# Fitting a Helical Minibinder to a Corrinoid Protein

How can a small protein cover a surface that mixes oily side chains with charged ones? Nonpolar groups favor burial, while charges need water or a polar partner. The site on monomethylamine corrinoid protein 1 from Methanosarcina acetivorans poses this problem, with methionines and leucines lying among glutamates and lysines.

The target sequence: ANQEIFDKLTNAIATQNVAGCAQLAQEALDAGISPLDIITKGLSPGMKIIGDKFEAAEVFLPQIMMSAKAMEAAMKVLTPELEKTKVEGEEGTGLAITFVAEGDIHDIGHRLVTTMLGANGFDILDLGTDVLNETVVEEAAKHKGEKVLLVGSALMTTSMLGQKDLMDRLREENLRDSVKCMFGGAPVSSKWIDEIGADATAENAAEAAKVALNIMK

The starting minibinder, of 84 residues: SKAELEAHQAEARAILLDMFRQFGDLKVESEGILDEASKARSKLSKRKVARKARLVAAKFMALTQSMIRYVDRAMKREAELKAQ

Predicted starting complex, target first:
């Protein structure tokens, strides 16, 4: 019954039909199809097709750009419907958005911190490694109004300077008060945290979880 | 240079293939949540599933936007190298 519209969504992604993909996402919603079904059964298979074609050298960067934009357009239609399922008090501990700055040493500390935060009741959105500050700012903006903790790791002095840039960008976008910011890494000190106007630091993953719980109260 | 262009293209290929792999991982995660949704009976379990659905959708959007940003930068870098 719903397979026809899923196939149309898949094809819209694979053929770079941005406006059509958004329209089909709305049609699927109007037909009573859940947003997650639409994403999982319609949109995601389209990204698989494009990925396979890219691997086979049948498409290149312009096609990937437009397929990703079609996906984004559909997701912008679907996300508000998912937000309607929020209930007061469900936030609990909060959403931890974890990331490693560009040029950083391996993700051992990052993965440990992320694991400890999850074990302590945080919802986790792990952005991975080599994450640009503008990506972090965009994620923070999408979750405005939620209890959000930004957790960044840096092991190099150059990566640490990026923490100041991130704080500056959050202030510029009027997001600083929307989030708590915790930064770690060998060069990061309490003096640095105070200097850039962040909220906290911790020496290890277990301490990070305790500090995070405290600042998110 | 031609060598720089080829190195850029190889790097972009590796990064984008990894992002497509991540889309596959998210699809598996979302399928698990859909299965959990089909079995949820209590108000509490349905709320937990709804929260998971919102979170995995946020992951899909974050990955999509990361891909857009990366491809935009990669296309600009490619144009710069070709103009040399």

All structures and binding effects described here are computed, and none is measured. Each step makes one or two replacements in the binder and compares the result with the template, meaning the best design so far.

## Step 1

Q: What's the binding outcome of K to H at position 27 with R to Q at position 47?

A: No meaningful predicted shift. In helix 1, H27 trades target P45 for T40 and hydrogen-bonds to S44. In helix 2, Q47 largely withdraws from target V87. The starting design remains the template.

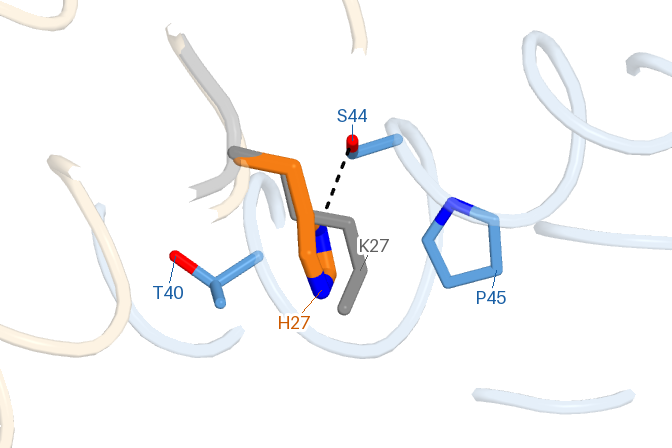
K to H at position 27, with the old side chain gray, the new one orange and target T40, S44 and P45 blue. Only one of the repeated predictions is pictured each time, with dashes for its possible hydrogen bonds; the text counts only contacts that most of the models share.

## Step 2

Q: Does binding rise after F to Y at position 60?

A: No, it is predicted to stay flat. This helix 2 ring still rests against target I39, S44 and M71, and now reaches M75. The extra contact brings no evident benefit, so F60 stays.

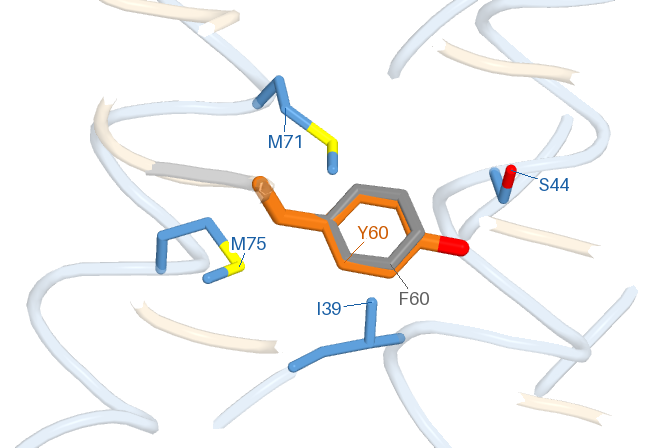
F to Y at position 60, beside target I39, S44, M71 and M75.

## Step 3

Q: Would K to Y at position 27 be considered affinity-maturing?

A: No, modelled affinity stays flat. Like histidine, tyrosine keeps target S44 and exchanges P45 for T40, suggesting that this spot accepts either a ring or a flexible chain. The template keeps K27.

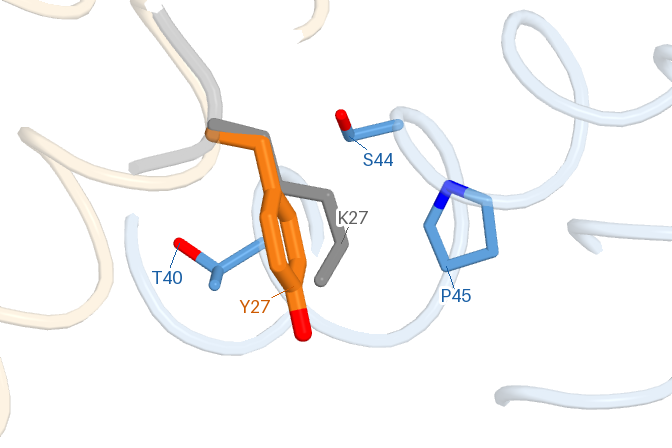
K to Y at position 27, near target T40, S44 and P45.

## Step 4

Q: What's the verdict on R to K at position 13?

A: Neutral, with predicted binding unchanged. In helix 1, R13 lies against target F54 and E55 and hydrogen-bonds to their backbone. Lysine retains only the F54 contact, so those bonds appear dispensable. The template stands.

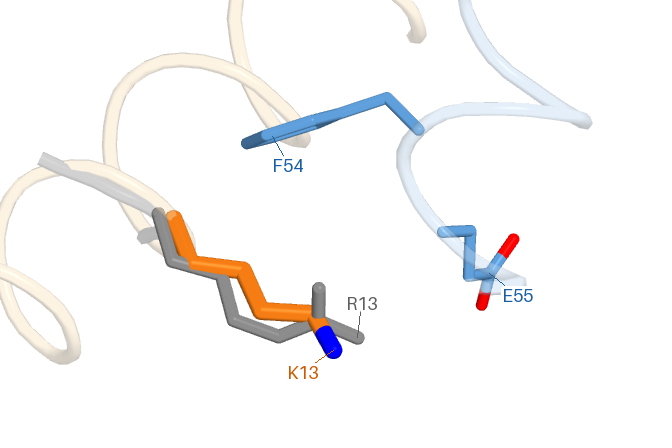
R to K at position 13, beside target F54 and E55.

## Step 5

Q: What's the outcome of F to L at position 23 with S to N at position 30?

A: No meaningful shift in computed binding. Both helix 1 replacements preserve their roles: L23 still meets target M47, and N30 still hydrogen-bonds to target T40, adding a bond to the L36 backbone. Neither is kept.

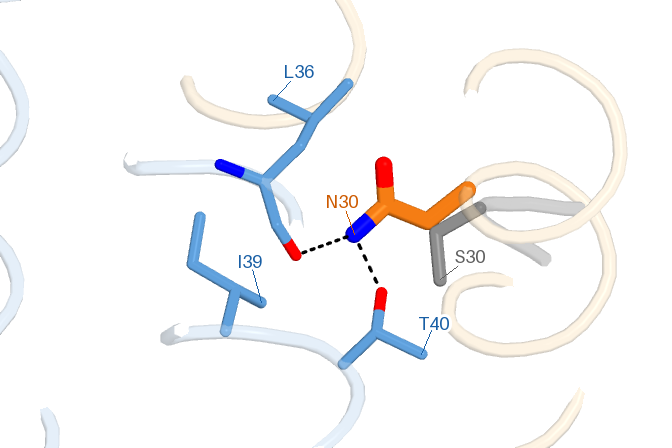
S to N at position 30, near target L36, I39 and T40.

## Step 6

Q: Does binding rise after R to P at position 13 with R to K at position 73?

A: No, the prediction stays flat. Proline touches target F54 but cannot donate arginine's hydrogen bonds, while position 73 in helix 2 loses target L132. Neither arginine seems essential, and the template is unchanged.

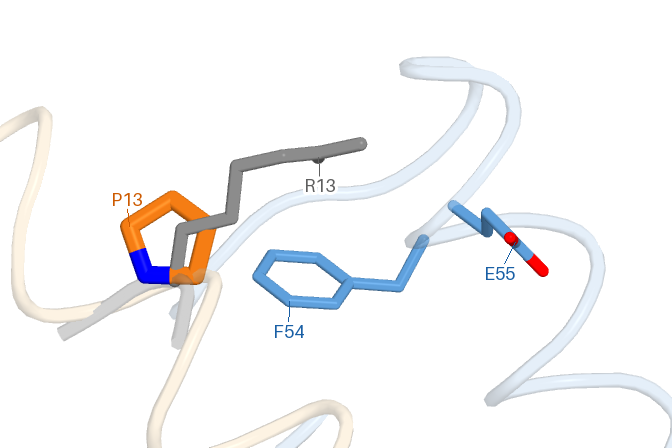
R to P at position 13, beside target F54 and E55.

## Step 7

Q: Would F to T at position 20 with T to W at position 64 mature affinity?

A: No, it erodes predicted affinity. Binder F20 nestles among target M47, I50, G51, F54 and I64, whereas threonine reaches only G51. Binder W64 keeps target M71 but trades A68 and E72 for M47, and binder R13 loses contacts too.

Removing the ring may leave a nonpolar hollow unfilled, or tryptophan's bulk may shift helix 2. The pair cannot separate these explanations, and both replacements are dropped.

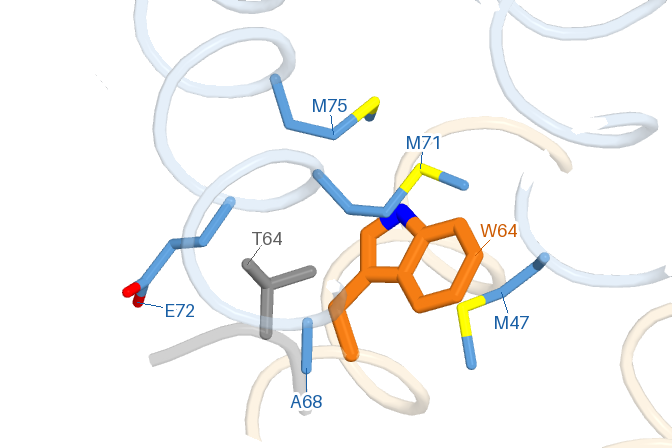
T to W at position 64, among target M47, A68, M71, E72 and M75.

## Step 8

Q: What's the verdict on L to I at position 34?

A: Neutral in the prediction. Both isomers reach from helix 1 to target L36, D37 and T40, so their branching seems to matter little. L34 stays.

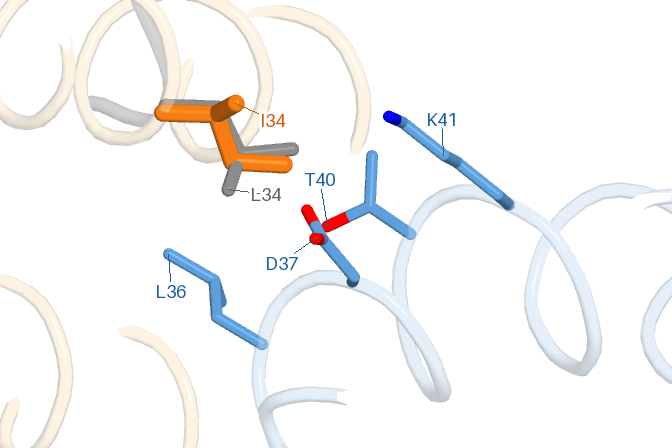
L to I at position 34, near target L36, D37, T40 and K41.

## Step 9

Q: What's the binding outcome of R to P at position 13 with M to E at position 61?

A: No meaningful predicted shift. Proline again keeps only target F54. In helix 2, E61 retains target M75 but loses K76, forming no salt bridge despite their opposite charges. The template stands.

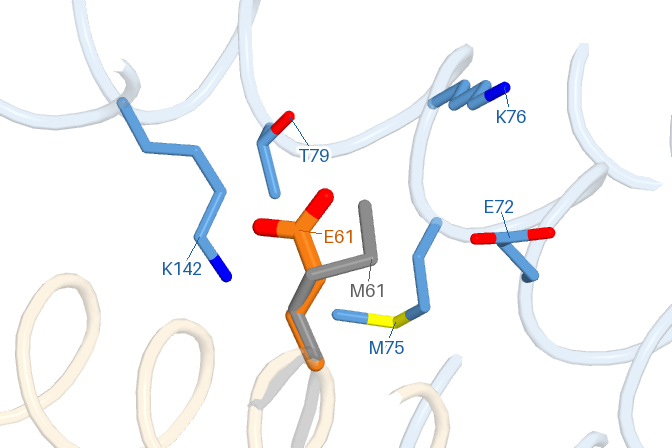
M to E at position 61, with target E72, M75, K76, T79 and K142.

## Step 10

Q: Does binding rise after A to V at position 12 with R to E at position 47?

A: No, computed binding stays flat. The larger valine gives helix 1 a nonpolar contact with target L61, and position 47 still meets target V87 despite its reversed charge. Neither replacement carries forward.

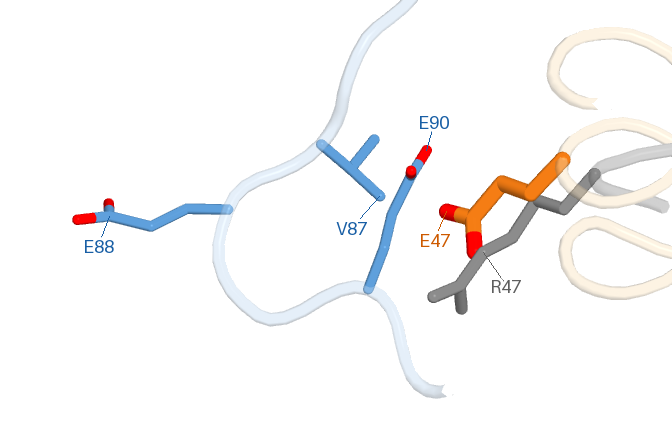
R to E at position 47, near target V87, E88 and E90.

## Step 11

Q: Would S to G at position 30 be considered affinity-maturing?

A: No, expected affinity stays flat. Glycine gives up the hydrogen bond to target T40 and only grazes it and L36. Binder K27 and V56 pick up contacts with these two, perhaps compensating. The template keeps S30.

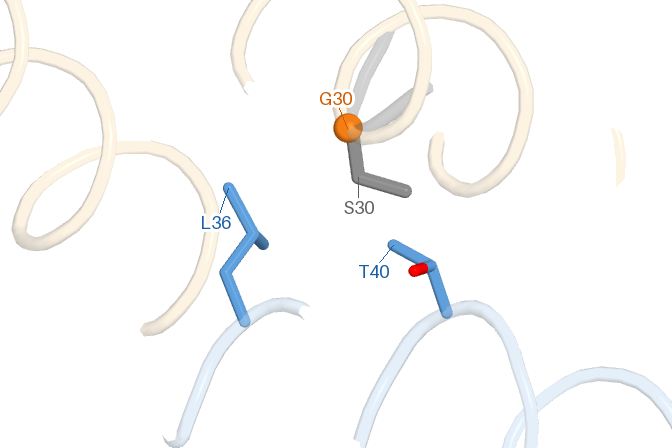
S to G at position 30, beside target L36 and T40.

## Step 12

Q: What's the verdict on A to W at position 74?

A: Neutral, with modelled binding unchanged. Alanine in helix 2 scarcely reaches target L61, while tryptophan covers both L61 and F54. However, binder D72 loses target M65 and binder M75 loses target P62, possibly offsetting the gain. A74 stays.

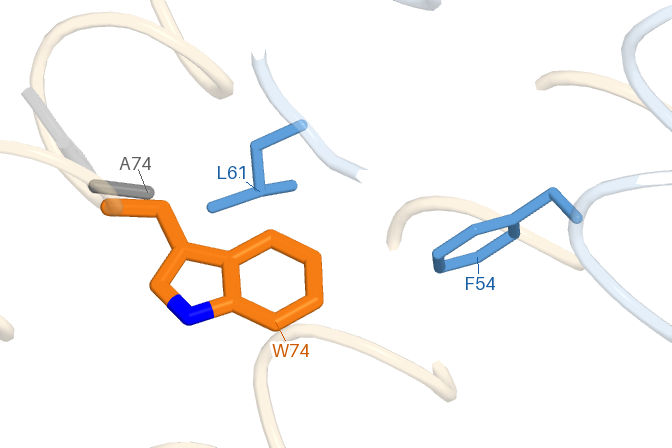
A to W at position 74, near target F54 and L61.

## Step 13

Q: What's the binding outcome of F to L at position 60?

A: A slight predicted improvement, and L60 enters the template. Leucine only brushes target I39, S44 and M71, where the ring sits closely, while binder E31 gains target T40. A smaller side chain might let the helices settle differently, but the contacts give no clear explanation.

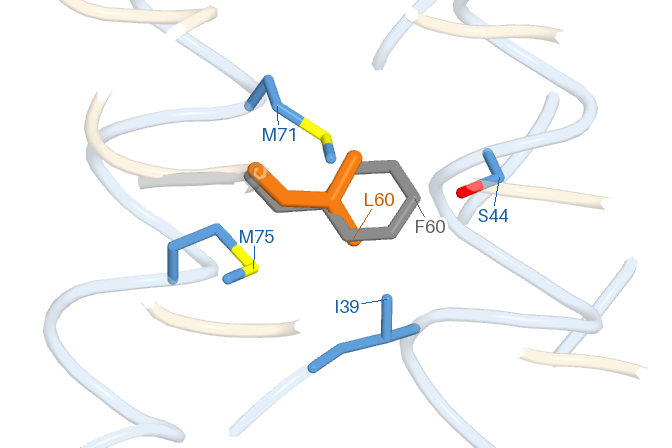
F to L at position 60, beside target I39, S44, M71 and M75.

## Step 14

Q: Does binding rise after Q to R at position 65 with S to K at position 66?

A: No, it is predicted to stay flat. In helix 2, Q65 hydrogen-bonds to target E72 and K142. Arginine forms salt bridges with target E72 and E138 but approaches the positive K76 and K142, so attraction and repulsion may cancel. Binder K66 merely skims the target. Neither is kept.

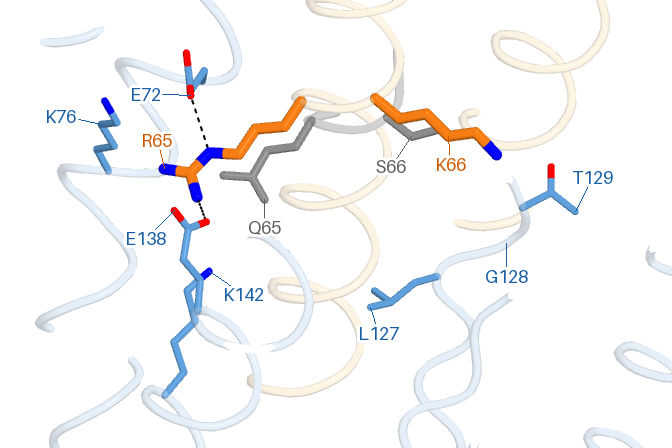
Q to R at position 65 and S to K at position 66, with target E72, K76, L127, G128, T129, E138 and K142.

## Step 15

Q: Would A to G at position 50 with L to Y at position 60 mature affinity?

A: No, computed affinity stays flat. Tyrosine restores close ring contacts and hydrogen-bonds to target S44, while glycine removes the helix 2 methyl group that meets target T85. The effects may cancel or both be small, and the template stands.

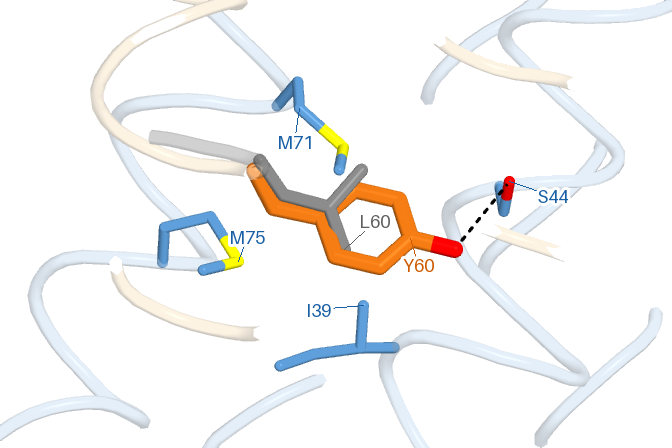
L to Y at position 60, beside target I39, S44, M71 and M75.

## Step 16

Q: What's the verdict on S to G at position 30 with R to K at position 47?

A: Favorable: predicted binding improves, and both join the template. K47 rests against target V87, which arginine only grazes in the preceding template. G30 again forfeits the bond to target T40. Glycine alone is neutral in step 11, which hints at a role for lysine, but that template differs, so the credit belongs to the pair.

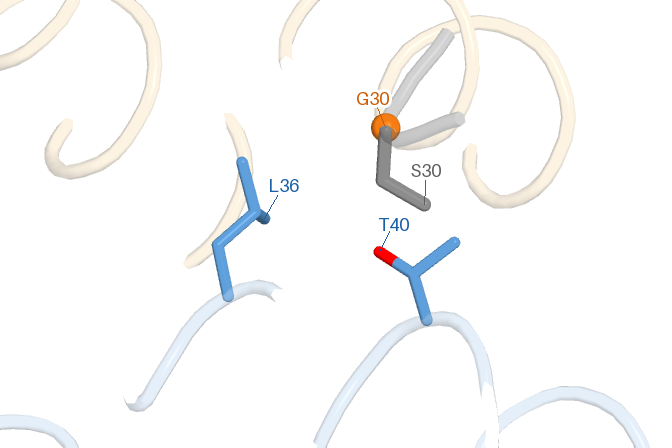
S to G at position 30, beside target L36 and T40.

## Step 17

Q: What's the binding outcome of R to Y at position 13 with R to Q at position 73?

A: A slight predicted improvement, and both carry forward. Y13 lies against target F54 and E55, keeping a hydrogen bond to the E55 backbone. Q73 gives up arginine's salt bridge to target D130. An aromatic neighbor may suit F54, though neither replacement is tested alone.

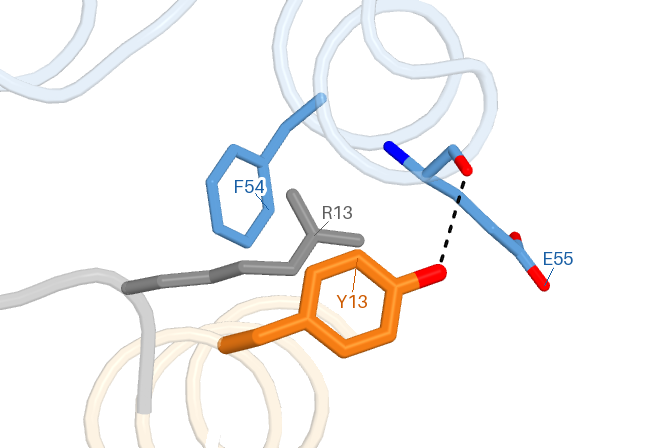
R to Y at position 13, beside target F54 and E55.

## Step 18

Q: Does binding rise after G to S at position 30 with L to W at position 60?

A: No, the prediction stays flat. Serine regains target L36 and T40, and tryptophan presses against target I39, S44, M71 and M75. Losses elsewhere, including binder R51's salt bridge to target E90, may offset this. The template is unchanged.

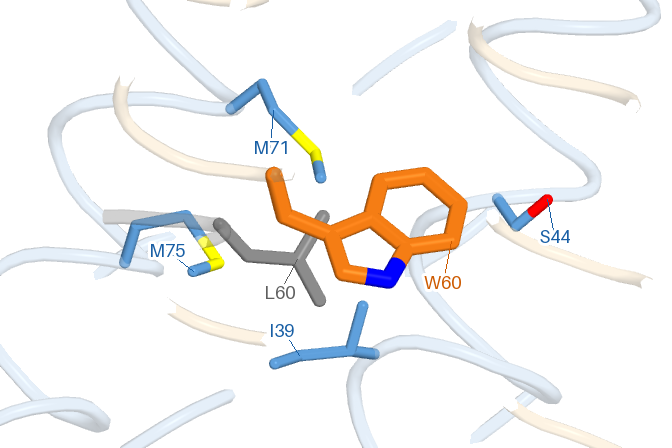
L to W at position 60, beside target I39, S44, M71 and M75.

## What the predictions favor

The best design comes from step 17: SKAELEAHQAEAYAILLDMFRQFGDLKVEGEGILDEASKARSKLSKKKVARKARLVAAKLMALTQSMIRYVDQAMKREAELKAQ

It carries Y13, G30, K47, L60 and Q73, and is predicted to bind far better than the start, with a confidently modelled interface.

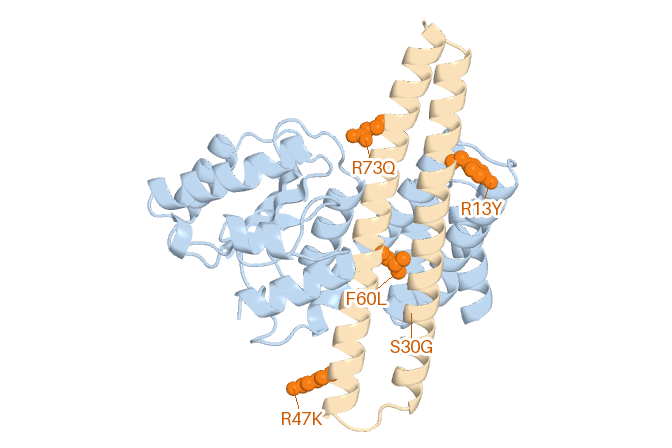
The final complex, with the target pale blue, the binder pale orange and side chains that differ from the start as orange spheres.

The predictions favor a nonpolar core spanning both binder helices. Binder L16, L17, F20 and F23 cover the target patch around M47 and F54, while binder M67, I68, V71 and M75 cover the stretch from target L61 to E72. Binder I33 and L34 meet target L36. Most of these positions are never varied, so their importance is inferred from contacts.

Around this core, polar side chains find partners: binder R51 and R54 form salt bridges with target E90, and binder Q65 hydrogen-bonds to target E72. The predictions slightly favor leucine over phenylalanine at 60, although larger rings are tolerated. They also favor G30 paired with K47 and, slightly, Y13 paired with Q73.

They argue against combining a small polar residue at 20 with a bulky one at 64, so keeping F20 and T64 is the safer choice. Avoid counting on extra bulk or charge merely because it adds contacts, since the variants that add them at 60, 65 and 74 bring no predicted gain.